A binder for this site had to cope with mixed chemistry: a small, largely helical surface on which greasy side chains sat among acidic and basic ones. Covering the greasy groups without stranding a charge away from water was the central problem. The target was an HTH deoR-type domain-containing protein from unclassified Lachnospiraceae, possibly a single domain of it.

Target sequence: MDTAHRRMEIISILSAKGHVTMAELAWELEVSRRTIMNDIISLSYDYPVYTKPGGGGGVFITENYKPYCNTLTQTELETLCRLYGKSGGKEKEILSRIIHKYGADKLEI

The starting design, an 80-residue minibinder, had no reliably modelled position on the target.

Starting sequence: SAAAEFVRLLQQGKENGSLEDSIMRAGKRNEGNAAIRRFVQQVFRAEDRIYARGETEETNAEAEAEILRLFLSFEARVNQ

Structure prediction before any mutation:
């Protein structure tokens, strides 16, 4: 697992669990505790992750953080809408469902 | 034996400066082995004790030394 993939996996684990210990991350990702700490430092520049020492400590992510969204980016939505306009039949129906399911938050702009 | 193969993998990690990485990787693949599990638990307990003072160059060096000591003790028992 390369460094970029490992770091995204750390975010995924934290998003699912809210917090984990350094030992748990080291064990799960099969790397040293020092490697995990370097990853957390690097991630902290772009993500709201932090560490606490002592009992009940470990690696945390801000409780309201949602690291990925089940929604389309603006560019993805614009692209799908263009394809929808040129499509017909079953393809148009499927595109409509995708746009409404994953683009709903941006349709009200 | 599983323990002997585990020791051989860790010897490579020691020589390459990746002992703890090798412990985590090989330990997870051998988590069913009680002796290996106990060794990995010793490593975790040592890290918890040492890093209670924070993660600094000093505590990193202490942890590396203690992990090496724990590995050499385990290696000696396996080779008896």

All structures and outcomes described here were computed, and none was confirmed by experiment. Each step made one or more swaps in the working design, the best binder up to that point, and was compared with it.

Introducing Gly27 to Met and Asn60 to Tyr in the first step gave a predicted improvement in binding. The binder now took up a defined position. Its Met27, in helix 2, lay against the target's Trp27, and its Tyr60, in helix 4, covered the target's Arg33, Arg34 and Met37. Both swaps added surface suited to an indole ring or the carbon stems of arginines, though their shares could not be separated. Both were carried forward.

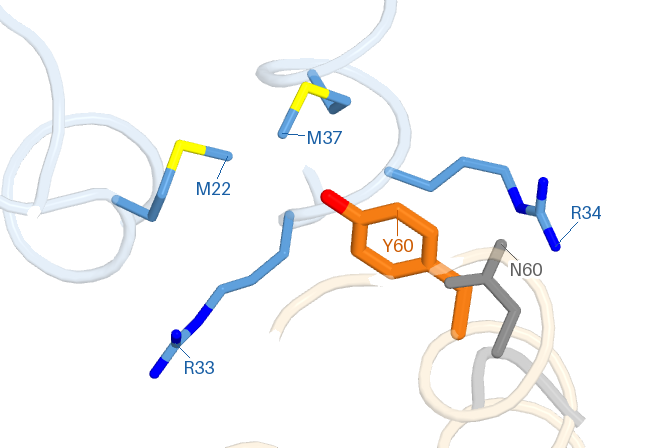
Asn60 to Tyr near the target's Met22, Arg33, Arg34 and Met37, with the old side chain gray, the new one orange and target residues blue. Dashes in these pictures mark polar contacts in a single prediction; only those that persist from model to model count as bonds in the text.

The second step tried Met24 to Gly with Tyr51 to Phe, a probable impairment of binding. Met24, in helix 2, had rested on the target's Ala26, Trp27, Glu30 and Val31, and Tyr51, in helix 3, on its Arg33. The variant could not be placed with confidence. Removing the whole methionine side chain seemed the likelier cause, but the lost tyrosine hydroxyl was not tested separately. Neither swap was kept.

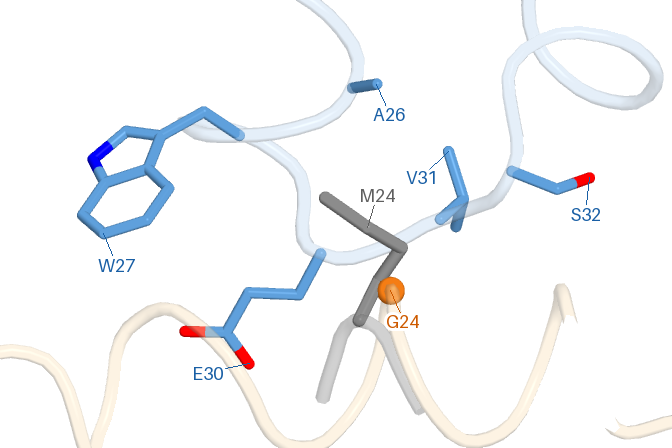
Met24 to Gly near the target's Ala26, Trp27, Glu30, Val31 and Ser32.

Against the working design, Lys28 to Met likely lost heavily on binding. This helix 2 lysine had hydrogen-bonded to the backbone of the target's Trp27, leaned on Trp27 and Glu30, and formed a salt bridge with Glu30. Methionine offered a similar flexible chain without the charged amino group, and no dependable complex emerged. The polar tip therefore appeared essential, and lysine stayed.

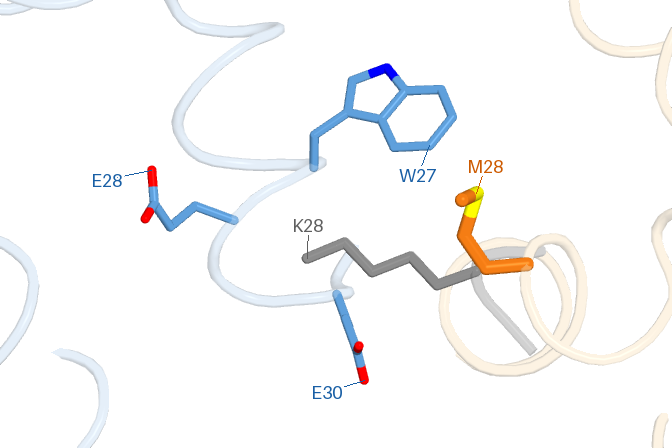
Lys28 to Met near the target's Trp27, Glu28 and Glu30.

In the next step, Glu55 to Tyr seemed favorable to predicted binding. This loop glutamate had touched the target's Met22 and formed a salt bridge with its Arg33. Tyrosine lay against both and also reached Met37. The binder's Glu47 and Asp48 now paired with Arg33, while its Tyr60 lost contact with that arginine. The ring probably suited the methionines better than a carboxylate had, with the neighboring acids taking over the charge pairing. Tyr55 joined the working design.

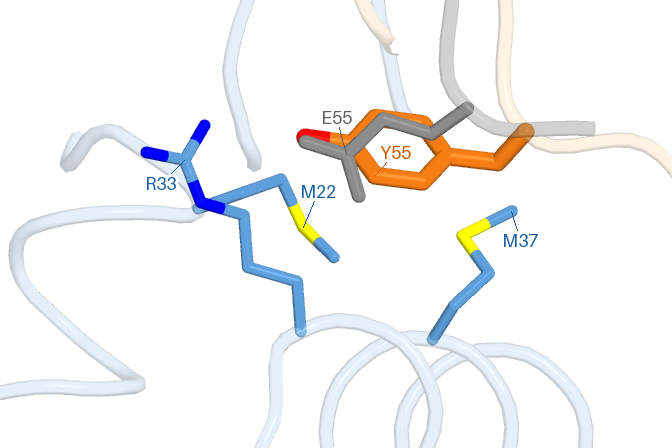
Glu55 to Tyr near the target's Met22, Arg33 and Met37.

The mutant combining Asp21 to Arg, Met27 to Trp and Tyr51 to Arg was expected to bind far less avidly than the working design. Its placement became uncertain. Asp21, in helix 2, had hydrogen-bonded to the backbone of the target's Ser32 and to the side chains of Ser32 and Thr35, a role for which arginine is poorly equipped. The other swaps added bulk beside the target's Trp27 and positive charge beside its Arg33. Any could have been responsible, and all were dropped.

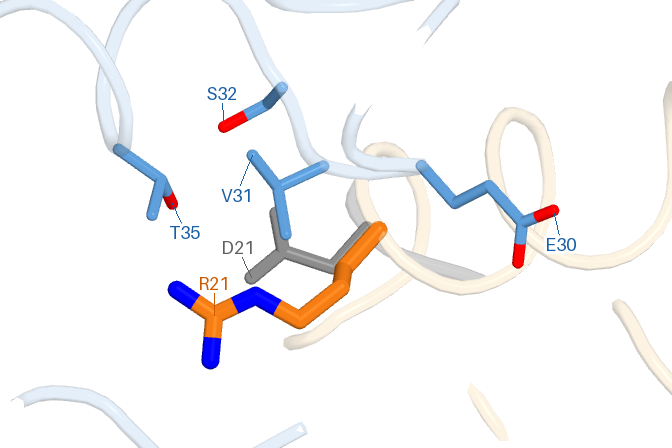
Asp21 to Arg, laid onto the earlier design's pose, near the target's Glu30, Val31, Ser32 and Thr35.

What Asp21 to Glu, Arg25 to Ile and Ala52 to Val did to modelled binding was reduce it sharply. No reliable arrangement was found. The binder's Arg25 and Ala52 had only grazed the target, at Glu30 and Gly54 respectively. Glutamate kept the charge at position 21, but its extra length may have misaligned the hydrogen bonds to the target's Ser32 and Thr35. The new branched side chains could also have strained their helices. The set was discarded.

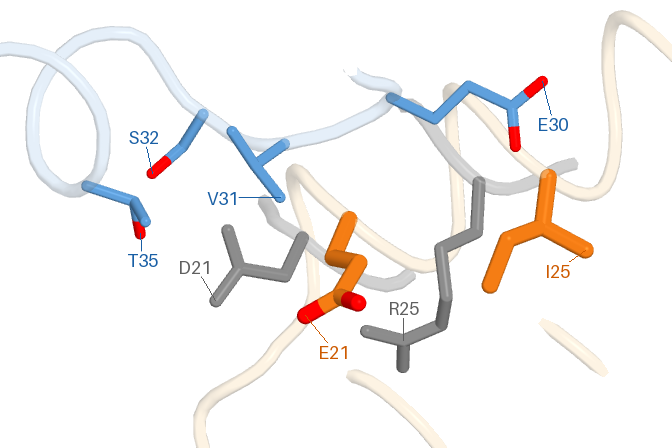
Asp21 to Glu and Arg25 to Ile, laid onto the earlier design's pose, near the target's Glu30, Val31, Ser32 and Thr35.

Introducing Asp21 to Tyr, Lys28 to Tyr and Glu31 to Arg brought a steep predicted decline in binding. Bulky rings replaced both the hydrogen-bonding aspartate and the lysine, which by then bonded to the backbone of the target's Trp27 and Glu28 and paired with the Glu28 carboxylate. The binder's loop residue Glu31 had rested on Trp27. With the complex no longer well defined, the damage could not be apportioned, and nothing was retained.

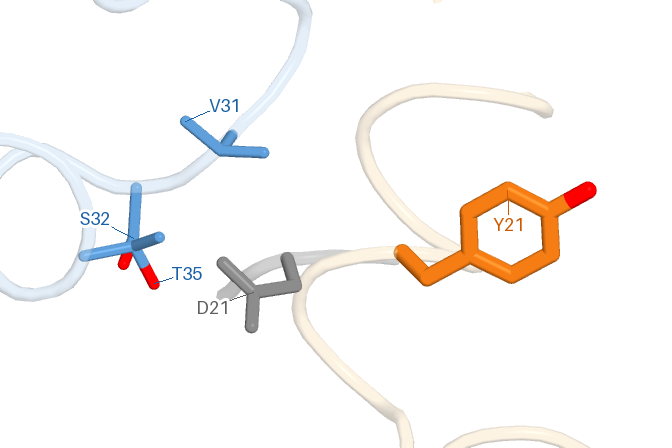
Asp21 to Tyr, laid onto the earlier design's pose, near the target's Val31, Ser32 and Thr35.

Asp21 to Tyr paired with Lys28 to Ile was a probable severe impairment. The binder again lacked a settled position, even with its Glu31 intact. Isoleucine has no side-chain donor for the target's backbone carbonyls, and tyrosine presumably could not reproduce the compact fit of aspartate against the target's Ser32 and Thr35. The working design stood.

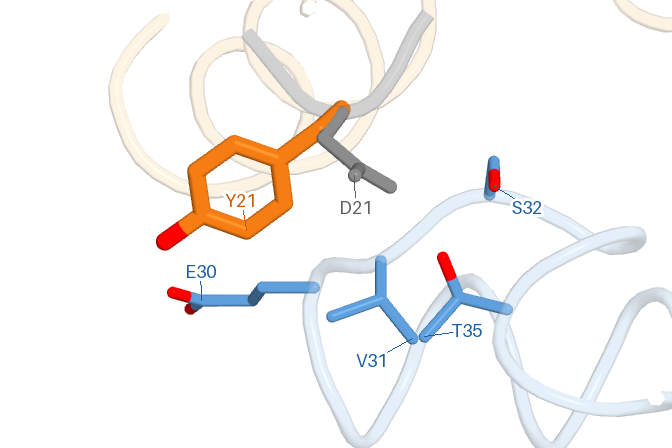
Asp21 to Tyr, laid onto the earlier design's pose, near the target's Glu30, Val31, Ser32 and Thr35.

Against the working design, Phe44 to Glu likely tied on binding. The phenylalanine, in helix 3, had lain against the target's Trp27, whereas glutamate only brushed Trp27 and Arg33. So large a chemical change with so little effect suggested that the aromatic contact was dispensable. The swap was not adopted.

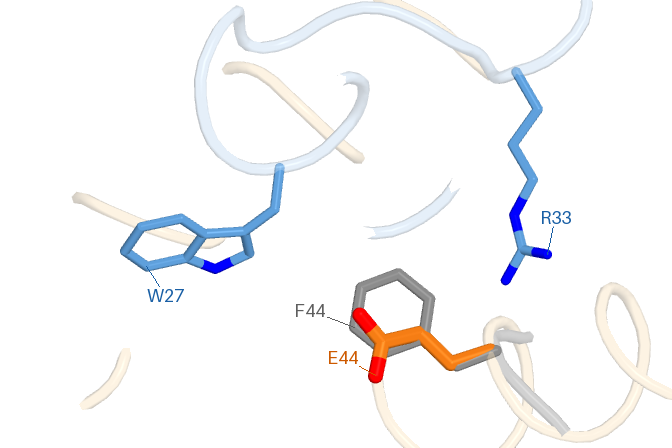
Phe44 to Glu near the target's Trp27 and Arg33.

Placed together in the working design, Lys28 to Tyr and Tyr60 to Trp seemed highly unfavorable to predicted binding. The variant had no trustworthy placement. It gave up the lysine's backbone hydrogen bonds and salt bridge, and it enlarged the ring lying on the target's Arg34. The earlier methionine result suggested that losing Lys28 was explanation enough, leaving the effect of tryptophan unknown. Both swaps were set aside.

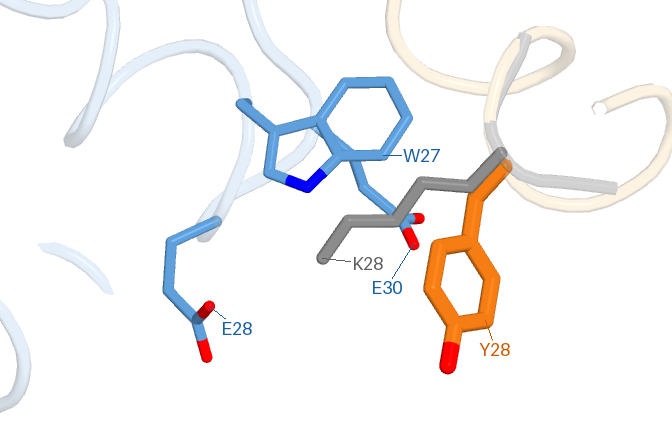
Lys28 to Tyr, laid onto the earlier design's pose, near the target's Trp27, Glu28 and Glu30.

The mutant carrying Arg25 to Lys, Phe44 to Asn and Glu64 to Arg was expected to bind more avidly than the working design. Lys25 skimmed the target's Glu30 as arginine had, and Asn44 traded the contact with Trp27 for a faint one with Arg33. Position 64, in helix 4, had made no consistent contact and now put a positive charge near the target's Arg34, which would ordinarily be repulsive. These contacts did not explain the gain. All three swaps were carried forward.

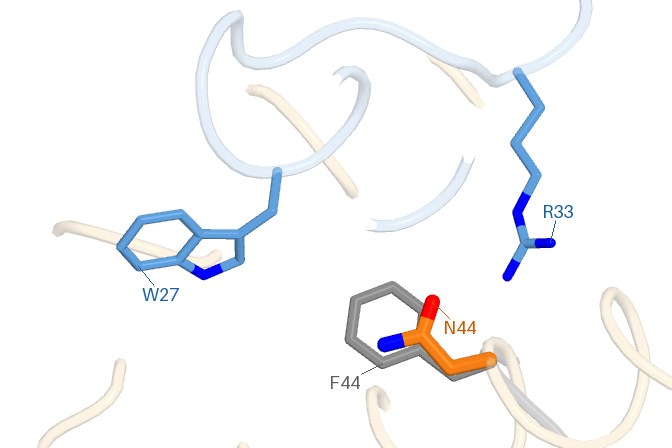
Phe44 to Asn near the target's Trp27 and Arg33.

What Tyr55 to Met, Glu57 to Ile and Arg64 to Met did to computed binding was weaken it greatly. The variant could not be positioned reliably. It lacked the ring spanning the target's Met22, Arg33 and Met37, as well as the salt bridge from the binder's Glu57, in helix 4, to the target's Arg34. Any relief from removing the like charge at position 64 was apparently outweighed. None of these swaps was kept.

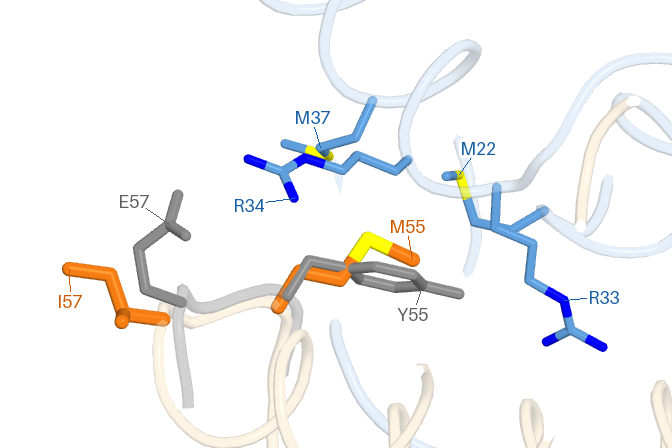
Tyr55 to Met and Glu57 to Ile, laid onto the earlier design's pose, near the target's Met22, Arg33, Arg34 and Met37.

Introducing Met24 to Ile and Lys25 to Ala produced a predicted decline in binding. Methionine had been touching the target's Ala26, Glu30 and Val31, while isoleucine met Trp27 and Glu30. Position 25 remained in marginal contact with Glu30. The shorter, branched isoleucine probably filled the patch less well, consistent with the earlier glycine variant, although neither step isolated position 24. Met24 and Lys25 remained.

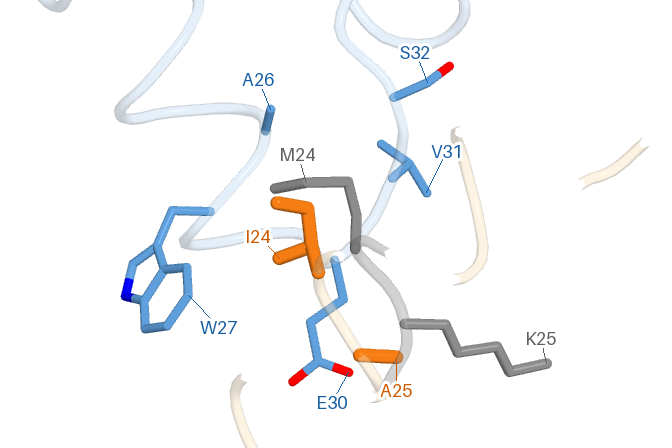
Met24 to Ile and Lys25 to Ala near the target's Ala26, Trp27, Glu30, Val31 and Ser32.

Met27 to Gly together with Tyr60 to Leu was a probable improvement. Restoring glycine left little contact between position 27 and the target's Trp27. Leu60 still lay on the target's Arg34 and added a hydrogen bond to it through the binder's backbone. Elsewhere, the binder's Glu20 replaced Glu57 as the salt-bridge partner of Arg34, and its Asn44 gained a hydrogen bond to Arg33. The smaller side chains may have let the binder settle into a better polar fit. Both swaps were adopted, with the credit undivided.

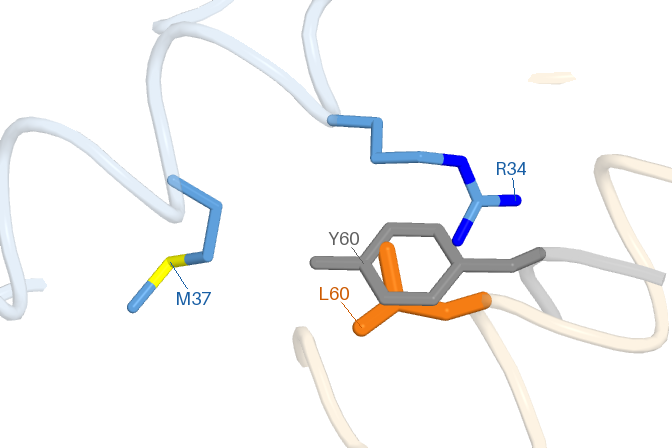
Tyr60 to Leu near the target's Arg34 and Met37.

Against the working design, Tyr55 to Gln with Leu60 to Ala likely lost by a wide margin. Glutamine reached the target's Met37 but no longer its Met22 or Arg33, and alanine made no lasting contact. Across the interface, the binder's Met24 came away from the target's Ala26 and Trp27, and its Lys28 lost the hydrogen bond to the Trp27 backbone. Stripping nonpolar bulk from one side thus appeared to loosen the other. Tyr55 and Leu60 stayed.

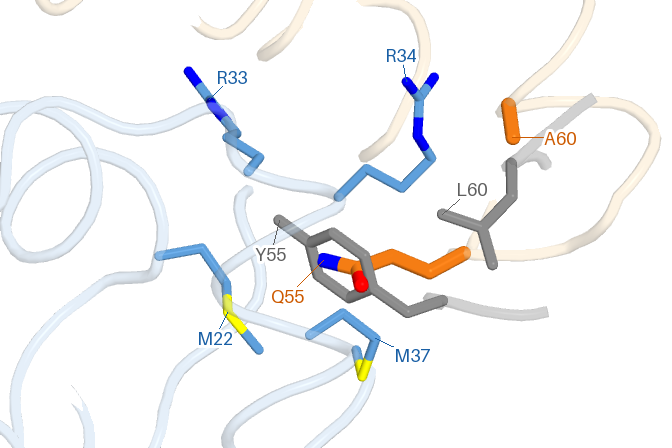
Tyr55 to Gln and Leu60 to Ala near the target's Met22, Arg33, Arg34 and Met37.

Arg53 to Lys seemed inconsequential for predicted binding. The arginine, in helix 3, had only glanced off the target's Pro53, and lysine made no persistent contact. Exchanging one basic residue for another at the rim presumably disturbed little, and arginine was retained.

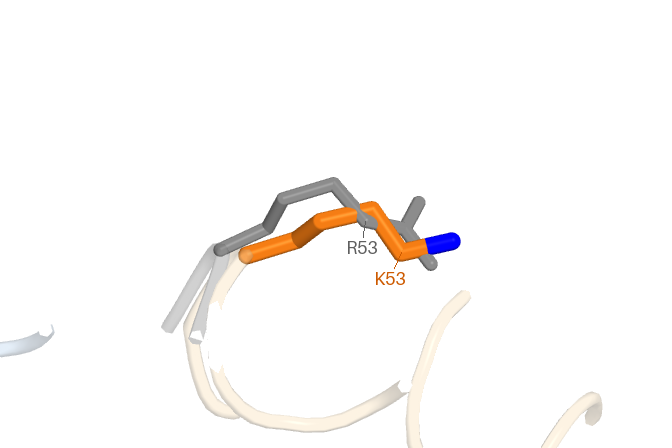
Arg53 to Lys, with no target residue close enough to be drawn.

The Asp21 to Leu mutant was expected to bind much less avidly than the working design. Leucine resembles aspartate in shape, but its side chain cannot accept hydrogen bonds from the target's Ser32 and Thr35, and no convincing complex was obtained. This swap isolated position 21 and supported the inference that losing aspartate had hurt the earlier combinations. Asp21 was kept.

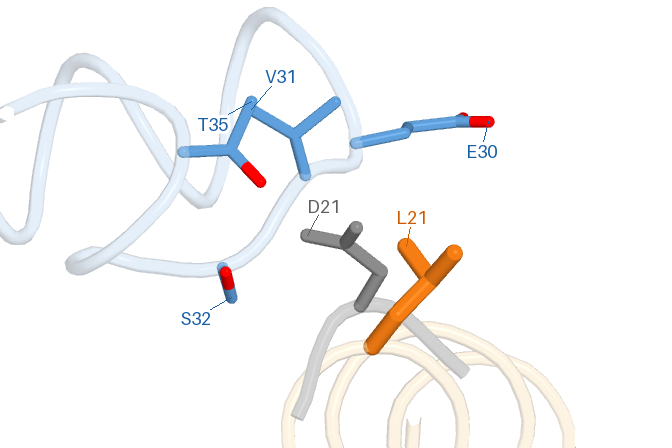
Asp21 to Leu near the target's Glu30, Val31, Ser32 and Thr35.

The best design overall was the one reached with Met27 to Gly and Tyr60 to Leu. It had a confidently modelled interface and far better predicted binding than the start, from which it differed by Arg25 to Lys, Phe44 to Asn, Glu55 to Tyr, Asn60 to Leu and Glu64 to Arg.

Final sequence: SAAAEFVRLLQQGKENGSLEDSIMKAGKRNEGNAAIRRFVQQVNRAEDRIYARGYTEETLAEARAEILRLFLSFEARVNQ

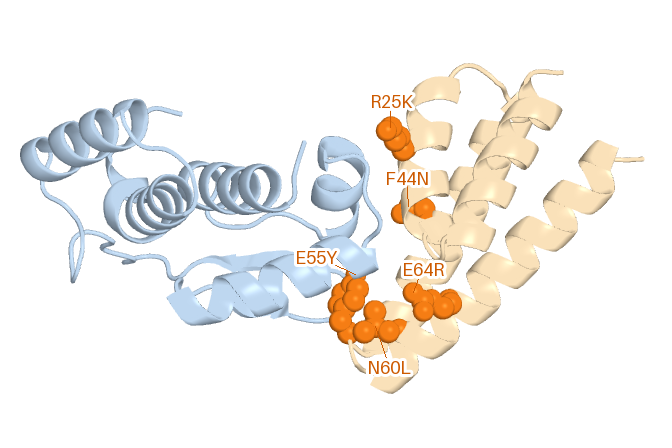
The whole final complex, with the target pale blue, the binder pale orange and side chains that differ from the start as orange spheres.

The predictions favored two polar anchors on the binder's helix 2: a short acid, Asp21, bonded to the target's Ser32 and Thr35, and an amino group, on Lys28, directed at the backbone of the target's Trp27. Between them, the long, flexible Met24 suited the target's Ala26, Trp27, Glu30 and Val31. On the other side, they favored an aromatic Tyr55 across the target's Met22, Arg33 and Met37, and a medium-sized nonpolar Leu60 against its Arg34.

The target's arginines were best accompanied by acidic and polar partners, with the binder's Glu47, Asp48 and Asn44 at Arg33, Tyr51 lying alongside, and Glu20 at Arg34. Large side chains at binder positions 27 and 44 appeared unnecessary, and the benefit of Arg64 itself remained unproven. The changes to avoid, on these predictions, were replacing Asp21 or Lys28 and stripping nonpolar surface from positions 24, 55 and 60.